Side-chain changes in a minibinder against an Acetobacteraceae metal-binding protein

The target is a metal-binding protein from Acetobacteraceae.

Target sequence: MPASVTHSASPPTSPPAAAEGPVLHVCTTCRRGGPAMENPPGAQLLDRLQTVLDASPQPITLRPVACLAACDRGCTAAIAMPNRWTWLLGHLGPEKAEDLLAYAKLYAASAKGTVMPSRRPASLSDMILGRVPAAKQEPS

Starting binder sequence: GRNRRRFERIVAENADWFAEFVREYEGRPSRREAKAFARDILTGNKEDADEFADFLLEVIRRQ

Folding the sequences together gives this model.
């Protein structure tokens, strides 16, 4: 019997638990324009992100995804959180994992998920590929 | 220009974020900084984003 969460959490008035930060969808098949390989740069990025989080926890959920339809601008990821813009991110790589997590903190701290270019780590200056307006939070 | 009404609507639709941009640079962003901001908004067309950046600088200078 899966006894994990069986209902929407009772909506507390306080902030959600640490596990309710943004979701970062990471394309694990992205080759960054390189050859096919067993551990492509996108999968390496996911592994590196998890390693950084293990050493320095922050509220964020990493979800692998097979393709975000922008692999030629890779590595790619998408960041989303209720009531915030969703951003399609590109030009990423395993070397940017720490900076990407630093960006994710700023994203989560912004009520609308907007982060000034000047506040992003410099390595991420070209990362924005597109955006989608905030999804309406579904009633529960 | 021909894009002025469109750019005015984009500013209105992103008013809070534009206000943050103006505050971040104390009302004096460089053209490079305005381009970076504009390109986050108009990601699909760099020429339009650069024109938008110039429009934003004009708006800020007239304040």

All structures and binding outcomes here come from computation, not measurement.

I'd call E24->D a predicted loser for binding the target. In the starting design, E24 on the binder's second helix lies against target M116, hydrogen bonds to S118 and forms a salt bridge with R119. Aspartate keeps the charge but is one methylene shorter, and the variant has no reliable placement on the target. Lost reach may be the problem in this setting.

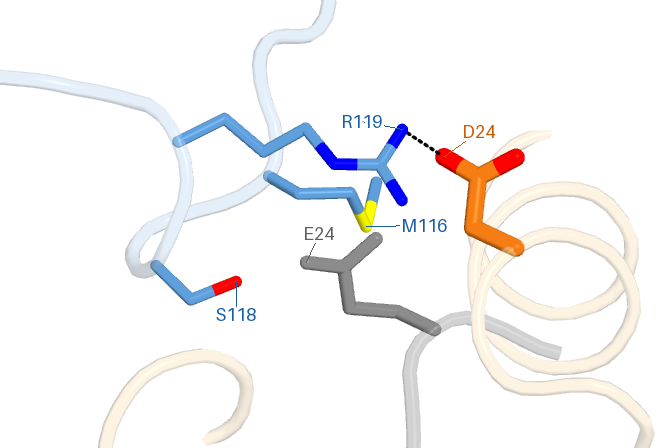
E24->D near target M116, S118 and R119, with the old side chain gray, the new one orange and target residues blue. Throughout, dashed lines are the polar contacts of just the one model drawn; the discussion ignores those that don't recur across predictions.

Flag on W17->L: possible affinity gain in the prediction. The second-helix tryptophan rests on target W87, T114 and M116. Leucine keeps W87 and T114 but trades M116 for W85, while binder D40 picks up target I128 and binder I41 picks up R131. A smaller hydrophobe may let the binder settle more closely. This becomes the running best.

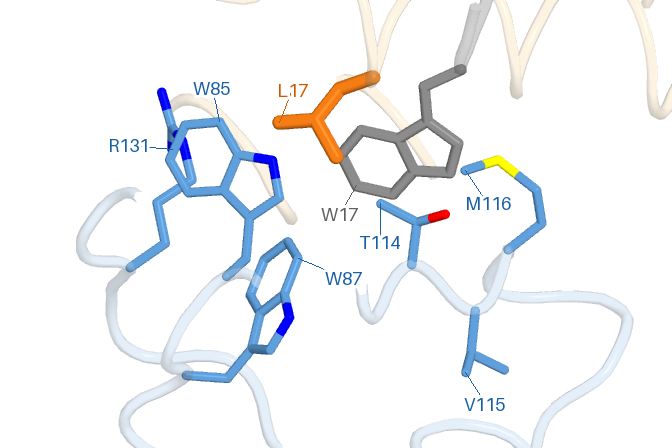
W17->L with target W85, W87, T114, V115, M116 and R131.

Versus the running best, E24->K is predicted to bind far worse. E24 now lies against target M116 and R119, and with lysine there is no dependable pose. Putting a positive charge beside that arginine plausibly turns attraction into repulsion.

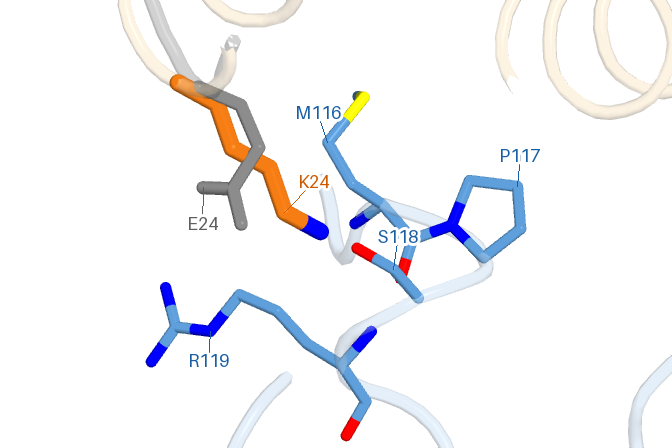
E24->K, overlaid on the earlier design's pose, with target M116, P117, S118 and R119.

Here E24->D, now alongside L17, lowers predicted binding. Glutamate's contacts with target M116 and R119 again give way to an uncertain placement, so the leucine alone does not make the shorter acid work.

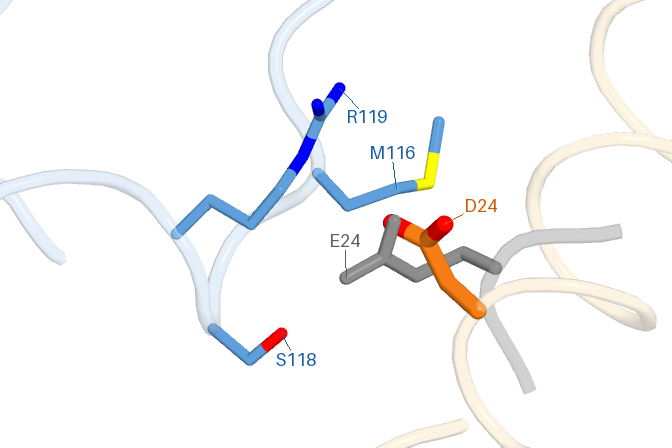
E24->D with target M116, S118 and R119.

Computed for A36->I: much weaker binding to the target. A36, on the binder's third helix, sits against target P117. No convincing complex emerges with isoleucine, and my guess is that its branched bulk does not fit where a methyl group did.

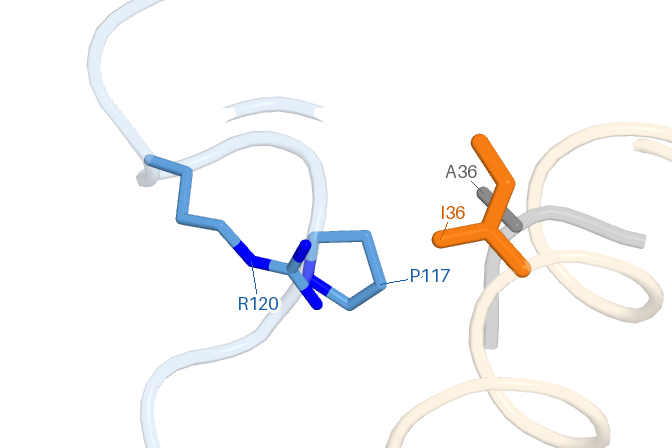
A36->I with target P117 and R120.

I'd call E20->K + Y25->D a heavy loser for predicted binding. On the second helix, E20 touches target T114, while Y25 rests against S118 and hydrogen bonds to it. The variant cannot be placed with confidence. It reverses a charge near target K112 and removes an aromatic ring, and either could be responsible.

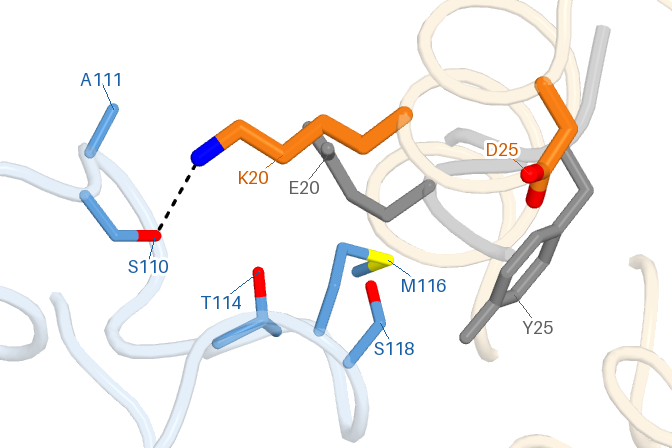
E20->K + Y25->D with target S110, A111, T114, M116 and S118.

Flag on Y25->Q: possible affinity loss, as modelled. Glutamine can hydrogen bond, yet swapping it for the tyrosine at target S118 leaves the pose unresolved. That suggests the ring's shape and reach matter, and a polar tip is not enough.

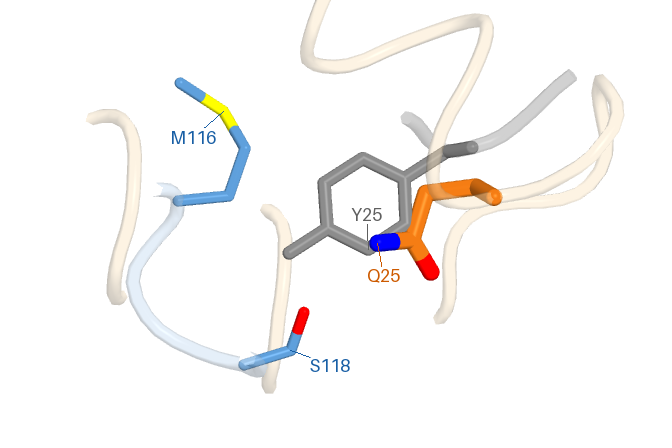
Y25->Q with target M116 and S118.

Versus the running best, L17->W + I41->D is expected to bind far worse. L17 nestles against target W85, W87 and T114, while third-helix I41 leans on R131 and hydrogen bonds to it through the backbone. No trustworthy pose survives. The first change undoes an earlier gain, and the second swaps a hydrophobe for a charge. An acid beside arginine sounds attractive, but it does not rescue this pair.

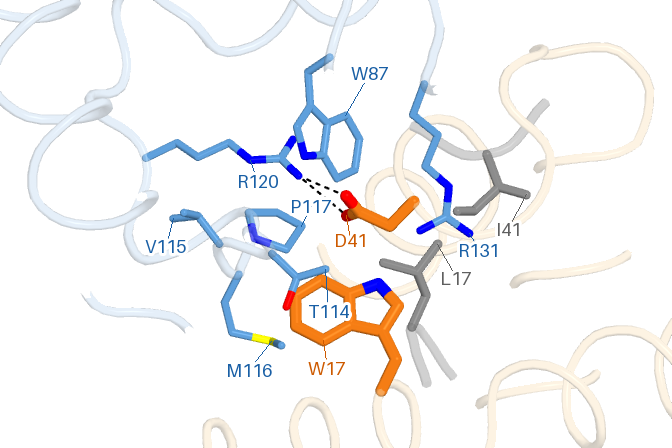
L17->W + I41->D with target W87, T114, V115, M116, P117, R120 and R131.

Here E20->D raises predicted binding. Glutamate merely touches target T114, whereas aspartate keeps that contact and adds a hydrogen bond. The shorter, less flexible side chain seems to hold its carboxylate at a better distance from the threonine. D20 joins L17 in the running best.

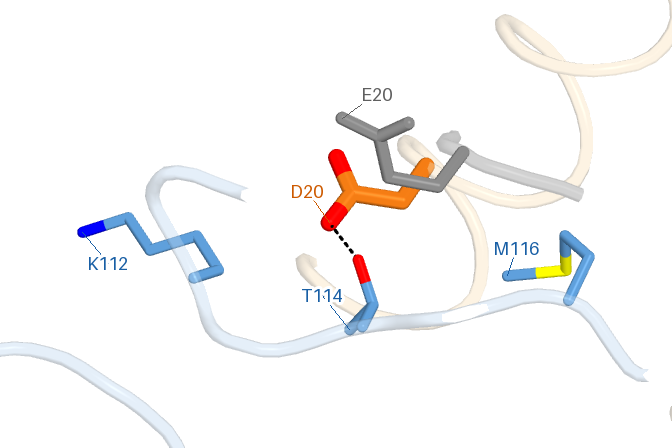
E20->D with target K112, T114 and M116.

Computed for L17->E: much weaker binding to the target. Leucine lies against target W85, W87 and T114, and glutamate yields no credible pose. Burying a carboxylate against tryptophan rings would mean shedding water with little in return, which likely explains the loss.

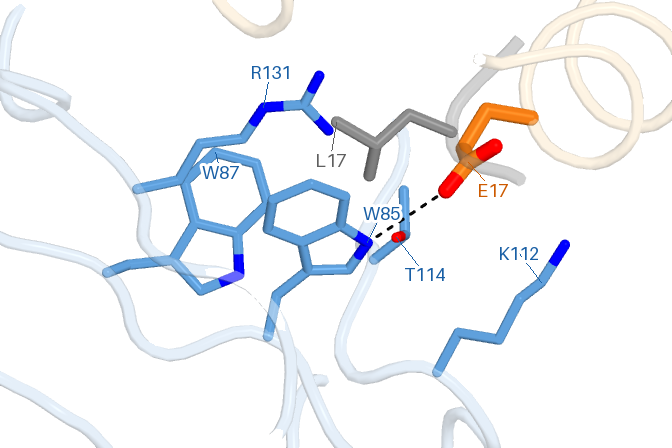
L17->E with target W85, W87, K112, T114 and R131.

I'd call D20->S + F37->L a loser by a wide margin for predicted binding. D20 hydrogen bonds to target T114, and third-helix F37 presses on M116. The variant has no settled position. Serine may be too short for the bond, or leucine may cover the methionine poorly, but the two effects cannot be separated.

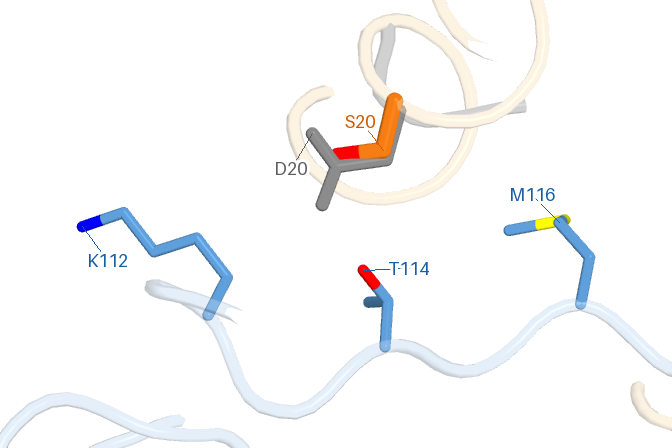
D20->S, overlaid on the earlier design's pose, with target K112, T114 and M116.

Flag on F21->L + F37->Y: possible affinity loss in the model. Both phenylalanines, on the second and third helices respectively, contact target M116. Y37 still does, but L21 only grazes it. Binder D20 also loses its packing on T114, Y25 its packing on M116, and R39 its salt bridge to target D126. Thinner coverage of the methionine may loosen the wider interface, though neither change is tested alone.

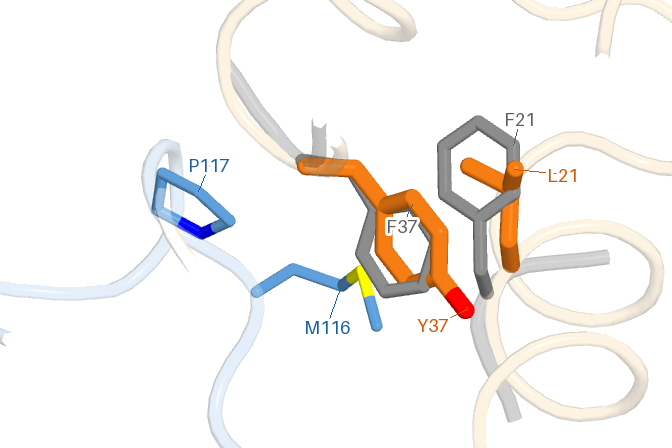
F21->L + F37->Y with target M116 and P117.

Versus the running best, E24->D + A36->G is predicted to bind better. Like glutamate, D24 contacts target M116 and forms a salt bridge with R119, and it adds a backbone-mediated hydrogen bond to R119. G36 all but gives up alanine's contact with P117. Removing the methyl might let the shorter acid come within reach. However, D20 has also arrived since E24->D lost on its own, so glycine cannot simply take the credit. Both changes carry forward.

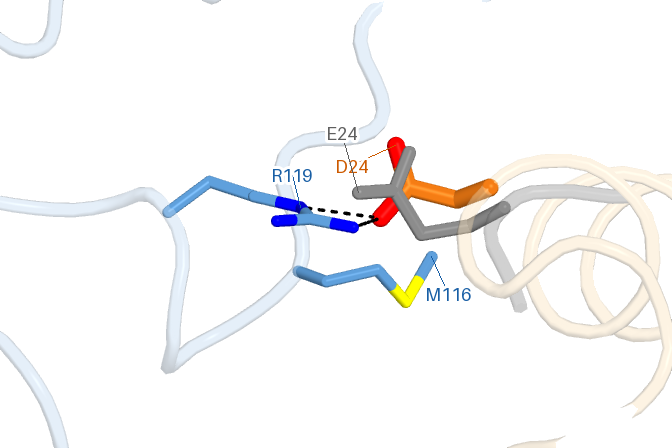
E24->D with target M116 and R119.

Here D20->N + E33->P sharply lowers predicted binding, and the pose becomes unreliable. Asparagine removes the charge from the group that hydrogen bonds to target T114. Binder E33 has no lasting target contact, but proline could disturb the third helix where it sits. Either explanation is possible.

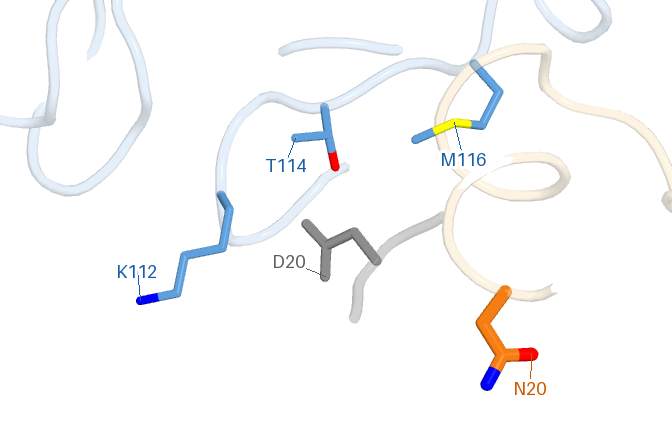
D20->N, overlaid on the earlier design's pose, with target K112, T114 and M116.

Computed for A15->P + F37->W: tighter binding to the target. Position 15, at the start of the second helix, makes no sustained target contact before or after. W37 keeps phenylalanine's contact with target M116, while binder N14 loses its hydrogen bond to R131. The contacts do not explain the gain. A broader ring might cover the methionine better, or proline might steady the start of the helix. Both enter the running best.

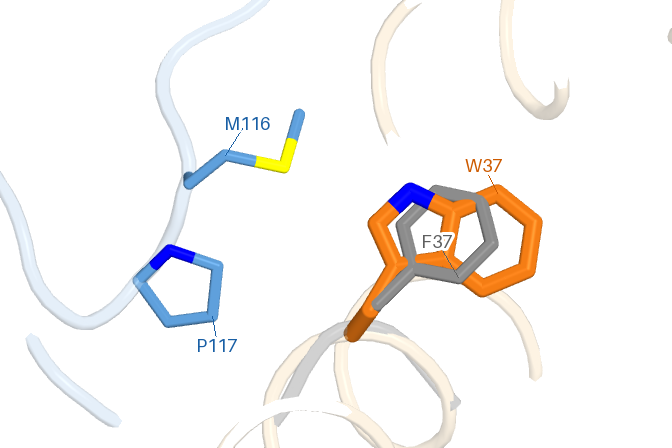
F37->W with target M116 and P117.

I'd call L17->Q + F21->M a major loser for predicted binding. L17 sits against target W85 and W87, and F21 against M116, but the variant finds no well-defined pose. A polar amide beside the tryptophans and a flexible chain replacing a ring could each weaken the hydrophobic center of the interface.

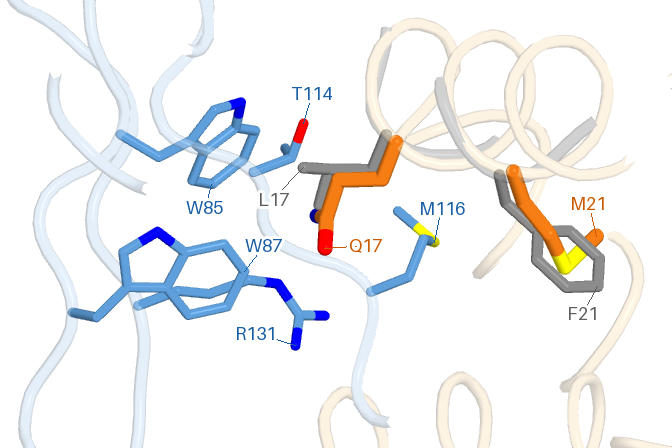
L17->Q + F21->M, overlaid on the earlier design's pose, with target W85, W87, T114, M116 and R131.

Flag on I41->V: possible affinity loss, and a large one in the prediction. Valine preserves the backbone hydrogen bond to target R131 but loses isoleucine's packing against it. Isoleucine's extra carbon apparently supplies a contact that the backbone bond cannot make up for.

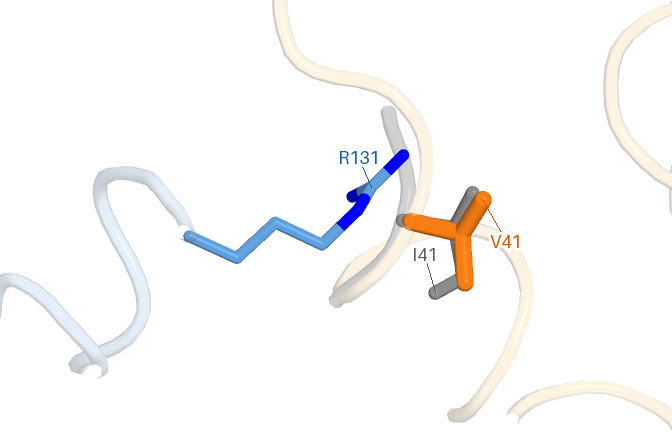
I41->V with target R131.

The best design overall carries A15->P + W17->L + E20->D + E24->D + A36->G + F37->W. It is predicted to bind far better than the start, with a confidently modelled interface.

Final binder sequence: GRNRRRFERIVAENPDLFADFVRDYEGRPSRREAKGWARDILTGNKEDADEFADFLLEVIRRQ

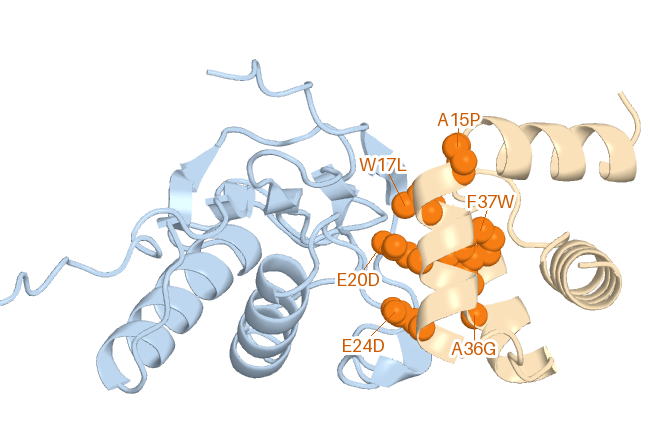
The final complex, with the target pale blue, the binder pale orange and side chains that differ from the start as orange spheres.

The predictions favor a hydrophobic center built around the target's M116 and its W85/W87 pair. Binder F21, Y25 and W37 gather aromatic rings around the methionine, with Y25 also hydrogen bonding to S118. Against the tryptophans, position 17 does best with a medium-sized hydrophobe, leucine. Position 41 favors isoleucine, long enough to lie against target R131.

Around that center, the predictions favor well-placed acids: binder D20 at target T114, D24 at R119 and D40 at R120. D24 depends on its setting and helps only in a variant that also has G36 and D20. The final model further shows binder D16 bonding to target W85, R39 pairing with D126, and T43 resting on L129 and G130, although these positions and D40 are never varied.

The predictions argue against charge at binder position 17, lysine at 24, branched bulk at 36 beside target P117, glutamine in place of Y25, and shortening I41. Variants that replace F21 or D20, or put leucine at 37, also lose, but each includes a second change, so those warnings are less certain.